Engineer: Which surface of the target does this binder cover?

Analyst: The target is an archaeal flavodoxin-like domain-containing protein. The binder, a nanobody, lies across a glutamate-rich helix, its flanking loops and a neighbouring strand. All structures and effects on binding here are computed predictions, not laboratory measurements.

Engineer: The target sequence is: MKVVVVYYSKTGNTKSIAEIIAEKSKAKIIPINLLEKKGRGTEEERLKEAELFKQALNESEKADLLFIGTSTSFKQAQSKIRRFTKSVNAKNIGLFCTFTKDVGITLTELEEILSENNITIIGMQEFGGLKTGQFKELVNEERKKYIVKAEKFAEQCLEKIKRTEK

The starting nanobody is: EVQLQESGGGLVQAGGSLRLSCAASGSLGSKNIMGWYRQAPGKQREVVAVISRRGYAEYVDSVKGRFTISRDNAKNTVYLQMNSLKPEDTAVYYCNVGFLDYDDYQEWGKGTLVTVSS

Folding the sequences together gives this model.
Amino acid sequence: MKVVVVYYSKTGNTKSIAEIIAEKSKAKIIPINLLEKKGRGTEEERLKEAELFKQALNESEKADLLFIGTSTSFKQAQSKIRRFTKSVNAKNIGLFCTFTKDVGITLTELEEILSENNITIIGMQEFGGLKTGQFKELVNEERKKYIVKAEKFAEQCLEKIKRTEK
Amino acid sequence: EVQLQESGGGLVQAGGSLRLSCAASGSLGSKNIMGWYRQAPGKQREVVAVISRRGYAEYVDSVKGRFTISRDNAKNTVYLQMNSLKPEDTAVYYCNVGFLDYDDYQEWGKGTLVTVSS
Repeated sequence: MKVVVVYYSKTGNTKSIAEIIAEKSKAKIIPINLLEKKGRGTEEERLKEAELFKQALNESEKADLLFIGTSTSFKQAQSKIRRFTKSVNAKNIGLFCTFTKDVGITLTELEEILSENNITIIGMQEFGGLKTGQFKELVNEERKKYIVKAEKFAEQCLEKIKRTEK
Repeated sequence: EVQLQESGGGLVQAGGSLRLSCAASGSLGSKNIMGWYRQAPGKQREVVAVISRRGYAEYVDSVKGRFTISRDNAKNTVYLQMNSLKPEDTAVYYCNVGFLDYDDYQEWGKGTLVTVSS
């Protein structure tokens, strides 16, 4: 089974959750942005992000399960993830997002983008209550709550695919 | 051009229920999200609930378990069933359509007032 995780992360929270999902599912993990890039970035940084986007599309086409993760930006999915999602060609997709207080329309709009006959949204999971960059600073108990939730989400998605393959 | 018409607002006692409806005129395209937003006096407009064509819904935390959004795609109509209403739910409620075939394009209703008395 080939599993891929593609994500956009502005402050690292989504990256941290994506890494947990990838470790649990033994997935290849691909960011579509450079976490340290500021503003428009240098020409080199923009070219690297274009390469990452192309890599993410190519790997996603080969995947049996694709996880798509985004931070919530202005109450919706980040625009680069929306563009990726419009272009993706995968049969089984798990969606997740991170946010502080208000998820807004984040997962609803990604689900609507993927409303095609040949695409199965195997699961969707919100990760709320994370302030800017907060995940790396969480203490043991709070951190464990997010880890367990991310691992359970990954396991549930994997289980559903294994059942349908039989 | 799509126009949105809300109905169902009014005055209700705390603990009561209301059902909001919003019908859209015209074509909604192939991909869209319908939803309800609200604005209380002195506050910014906030999302209350949104729903995709396939029925996936998201809610602001303060209304989870009390409010239910639904839609009838054949009638281009979205509904908000509001139960166990609280005074803090008092606001003007706005219908919204987000068109995902077009970047950043939305249409808004004129709003309907919901007042919840204690």

How do they meet?

Analyst: Numbering runs sequentially along each chain, without an antibody scheme. The binder's CDR1 and CDR2 gather around target T108, E111 and E112, while L100 in CDR3 rests against target E109 and E112.

Engineer: Is S52D+R54K expected to increase the binder's affinity for the target?

Analyst: No, a large decrease is expected. In CDR2, S52 hydrogen-bonds to target E111 and touches E112, while R54 rests on target S115. The candidate has no reliable docked position, so its contacts are unknown. An aspartate beside those glutamates probably repels them, but the replacements are not tested separately.

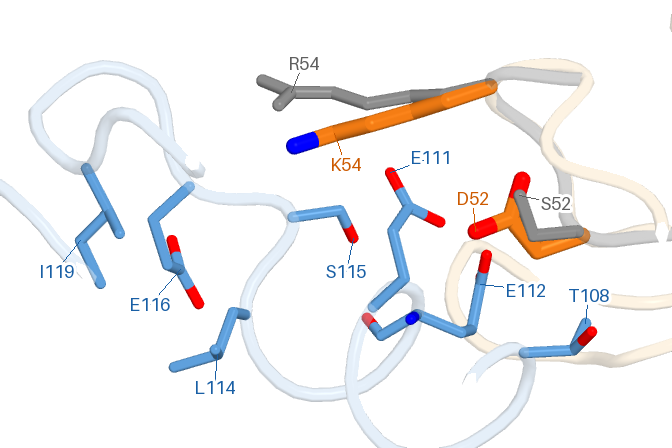
S52D+R54K is overlaid on the earlier pose near target E111, E112 and S115, with old side chains gray, new ones orange and target residues blue. Throughout, dashed lines are the polar contacts of just the one model drawn; the description keeps to bonds found in a majority of the models.

Engineer: What is the expected affinity change for G98Y?

Analyst: A large predicted increase, making this the best design so far. The CDR3 glycine has no lasting target contact, whereas tyrosine hydrogen-bonds to target Q76 and lies against I105. Its ring and hydroxyl seem to suit this mixed hydrophobic and polar patch. G98Y carries forward.

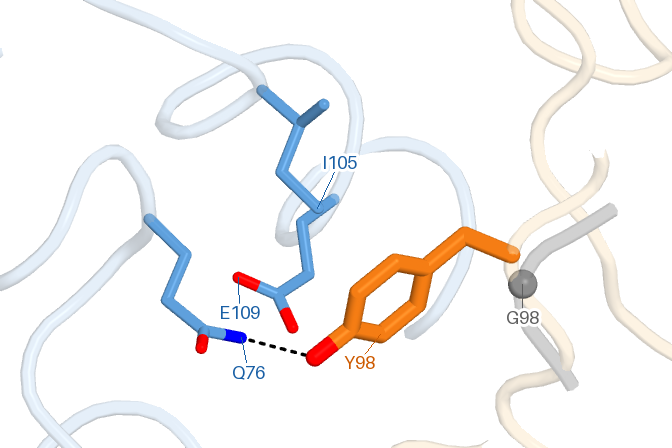
G98Y is shown with target Q76, I105 and E109.

Engineer: Does adding N32T+R53Y make the association less stable?

Analyst: Yes, much less stable in the prediction. Binder N32 and R53 both hydrogen-bond through their backbones to target E112, and R53 adds a salt bridge to it and a hydrogen bond to target S115. The candidate cannot be placed with confidence. Losing the positive charge is a plausible cause, though N32T may contribute.

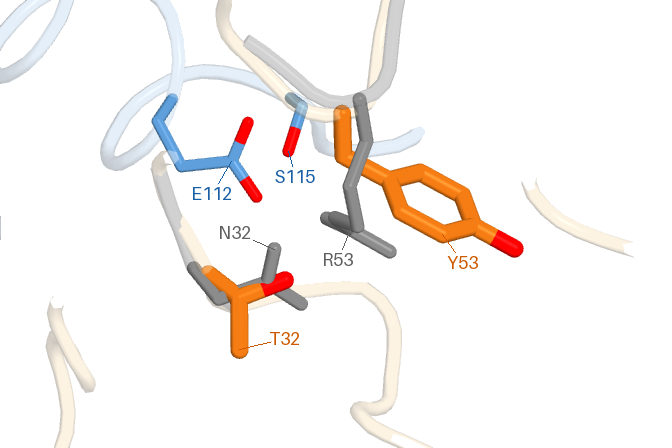
N32T+R53Y is overlaid on the earlier pose beside target E112 and S115.

Engineer: Is K31R expected to raise affinity?

Analyst: No, a steep drop is expected. In CDR1, K31 touches target E112, hydrogen-bonds to the backbone of I113 and forms a salt bridge with E116. Arginine keeps only the salt bridge, suggesting that lysine's compact tip matters as well as its charge.

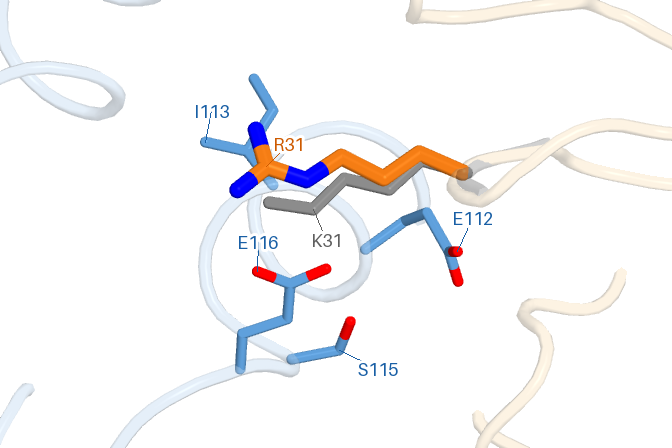
K31R appears with target E112, I113, S115 and E116.

Engineer: What change in affinity is expected from E58L?

Analyst: A predicted decrease. In CDR2, E58 hydrogen-bonds to the backbone of target L107 and T108, and to the T108 side chain. Leucine still touches both residues but cannot make those bonds. That apparently outweighs removing a negative charge near target E126.

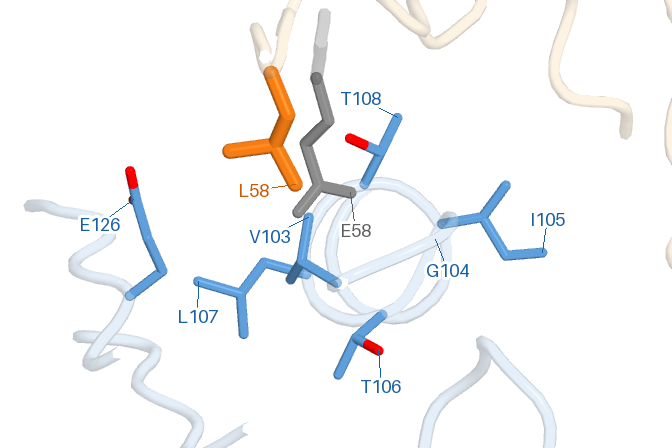
E58L is shown among target V103, L107, T108 and E126.

Engineer: Does N32D destabilize the association?

Analyst: Yes, the modelled association is far less stable. The backbone hydrogen bond from this CDR1 position to target E112 gives way to a glancing contact. Binder K31 and R53 also lose their salt bridges to target E116 and E112, respectively. The added acid may push the loop off this negative surface.

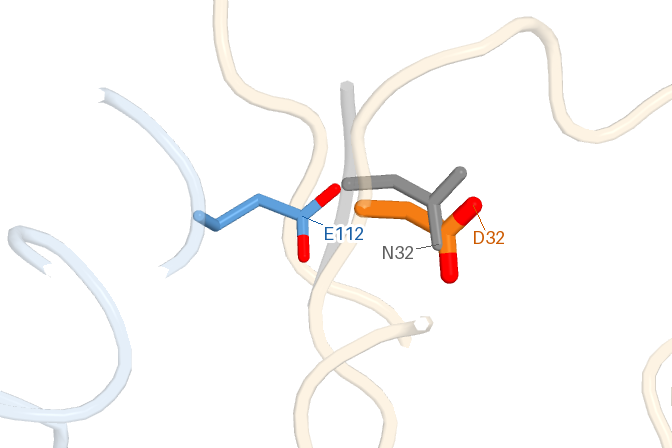
N32D is drawn beside target E112.

Engineer: Is R54L+Y56S expected to strengthen binding?

Analyst: No, much weaker binding is expected. In the best design so far, binder R54 forms a salt bridge with target E111, and binder Y56 nestles against target L107, T108, E111 and M124. No dependable arrangement emerges for the candidate. Losing the charge, the ring or both could be responsible.

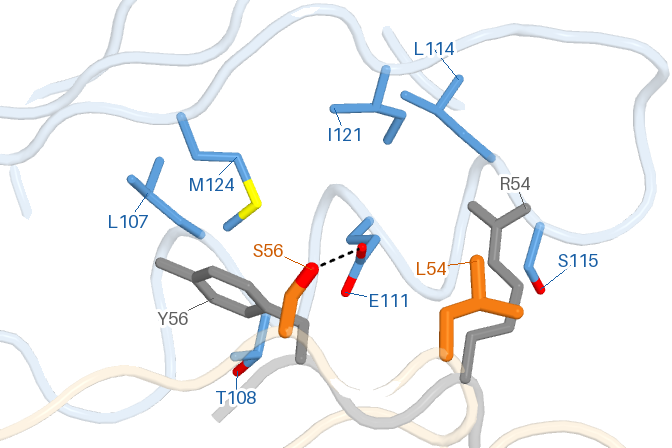
R54L+Y56S is shown with target L107, T108, E111, S115 and M124.

Engineer: What is the expected affinity change for Y56D?

Analyst: A large predicted decrease, again without a trustworthy bound structure. Aspartate gives up the tyrosine's broad packing surface and would put a negative charge near target E111. Both probably hurt.

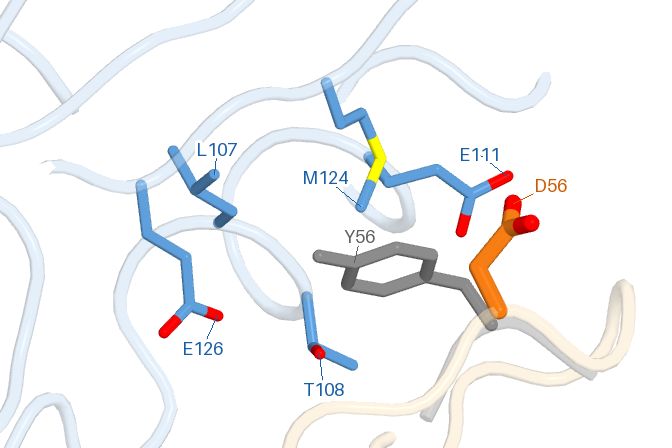
Y56D appears near target L107, T108, E111, M124 and E126.

Engineer: Does Y56V make the complex less stable?

Analyst: Yes, it is predicted to be far less stable. Valine keeps contact with target E111 and M124 but no longer reaches L107 or T108. Since an uncharged replacement also fares badly, the site seems to need the ring's reach.

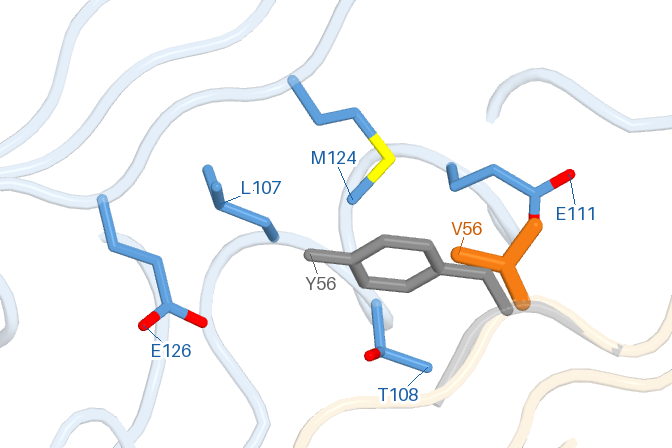
Y56V is drawn with target L107, T108, E111 and M124.

Engineer: Is E58Q expected to increase affinity?

Analyst: Yes, an increase is expected, and it joins G98Y in the best design so far. Glutamine keeps the hydrogen bonds to target L107 and T108 that leucine loses. It also hydrogen-bonds to target E126, where glutamate faces a like charge. Removing repulsion while preserving the polar contacts likely explains the gain, even though binder D104 loses a salt bridge to target R82.

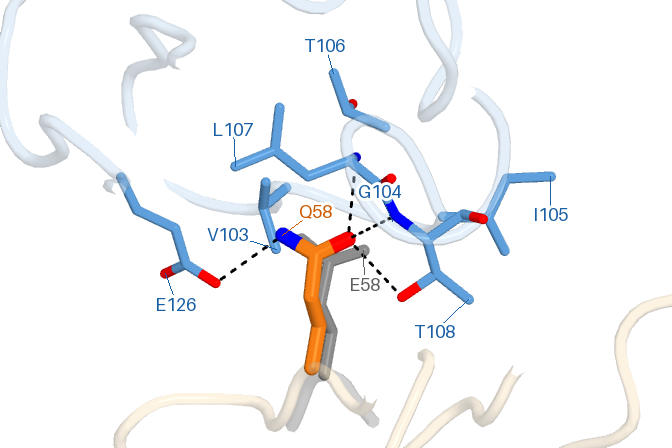
E58Q is shown among target V103, L107, T108 and E126.

Engineer: How is affinity expected to change with I51Y?

Analyst: It is predicted to fall sharply. Both isoleucine and tyrosine at this CDR2 position only graze target T108, so the contacts do not explain the result.

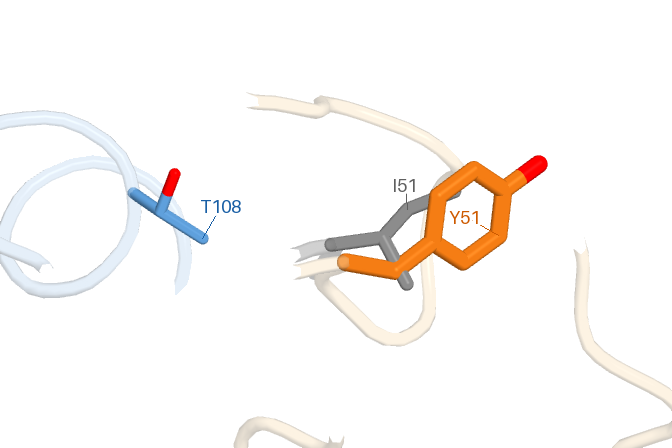
I51Y appears beside target T108.

Engineer: Does S52T weaken the association?

Analyst: Yes, greatly, according to the prediction. Threonine keeps serine's hydrogen bond to target E111 and contact with E112, and now also presses against T108 and E111. Binder Q58 meanwhile loses its hydrogen bond to the target T108 side chain. The extra methyl may crowd a tight spot.

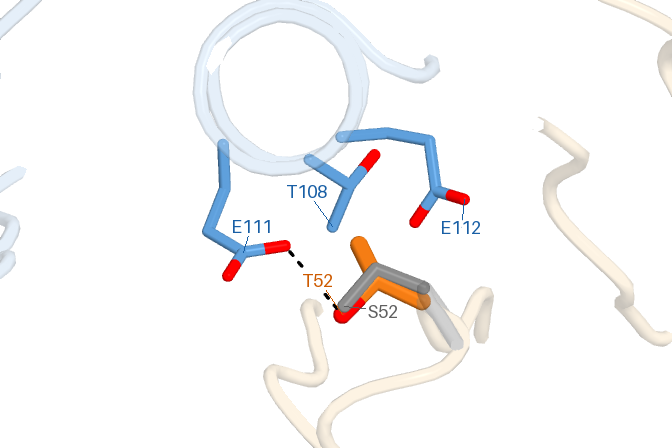
S52T is shown with target T108, E111 and E112.

Engineer: Is L100P+D101L expected to improve affinity?

Analyst: Yes, a gain is expected, and both CDR3 replacements enter the best design so far. Proline retains leucine's contacts with target E112 and I113 and adds a backbone hydrogen bond to target K86. Binder L101 leans on K86, where aspartate has no consistent contact. Binder Y98 also gains packing and a hydrogen bond with target E109. The loop may sit better, but neither replacement can take the credit alone.

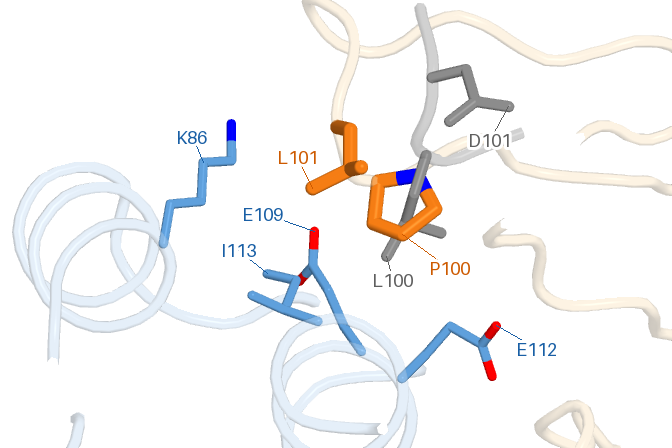
L100P+D101L is drawn with target K86, E109, E112 and I113.

Engineer: What affinity change is expected for binder D104G?

Analyst: None to speak of is predicted, so it is not kept. This CDR3 aspartate only brushes target Q76, and glycine makes no persistent contact, so there seems to be little to lose.

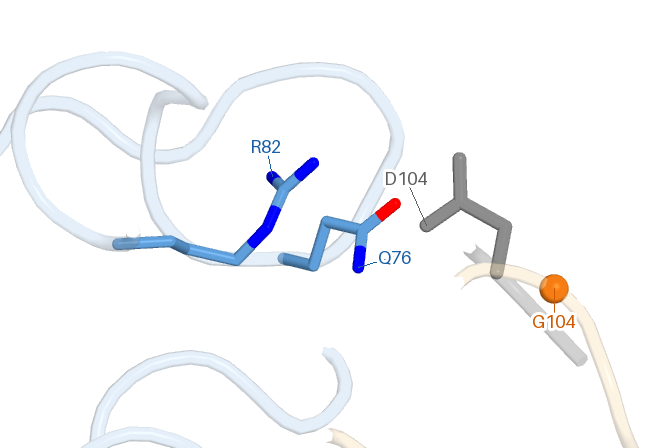
Binder D104G appears near target Q76 and R82.

Engineer: Does I51T make the association less stable?

Analyst: No, predicted stability is about the same, and isoleucine stays. Threonine likewise scarcely reaches target T108. Set beside I51Y, this suggests that the position tolerates a compact branched residue but not a bulky ring, perhaps because of packing within the nanobody.

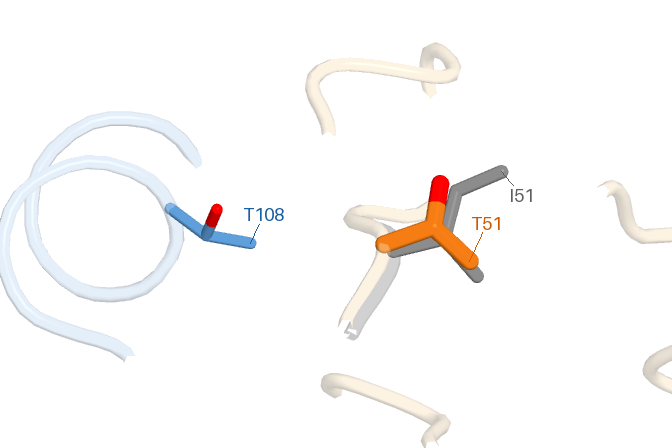
I51T is shown beside target T108.

Engineer: Which design is best overall?

Analyst: G98Y+E58Q+L100P+D101L, which has a confidently modelled interface and is predicted to bind far better than the start. Its sequence is: EVQLQESGGGLVQAGGSLRLSCAASGSLGSKNIMGWYRQAPGKQREVVAVISRRGYAQYVDSVKGRFTISRDNAKNTVYLQMNSLKPEDTAVYYCNVYFPLYDDYQEWGKGTLVTVSS

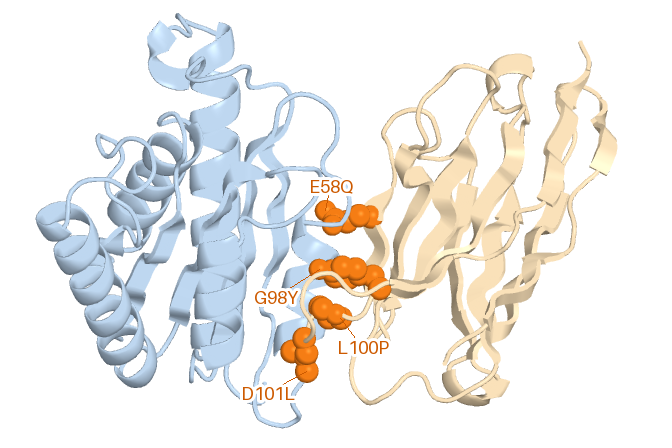
The whole final complex shows the target in pale blue and the binder in pale orange, with side chains that differ from the start as orange spheres.

Engineer: What does this target want from a binder?

Analyst: The predictions favor positive side chains along its acidic surface, with binder K31, R53 and R54 facing target E116, E112 and E111, respectively. Lysine is preferred to arginine at 31, while the evidence for R53 and R54 comes only from paired replacements. Against the helix, they favor a small serine at binder position 52, a broad aromatic ring at 56 and neutral amides at 32 and 58.

In CDR3, they favor tyrosine at 98 to reach target Q76, I105 and E109, and the proline and leucine pair at 100 and 101 beside target K86. They argue against adding acids near the target's glutamates, shrinking binder Y56, stripping the hydrogen bonds from position 58, and adding bulk at 51 or 52.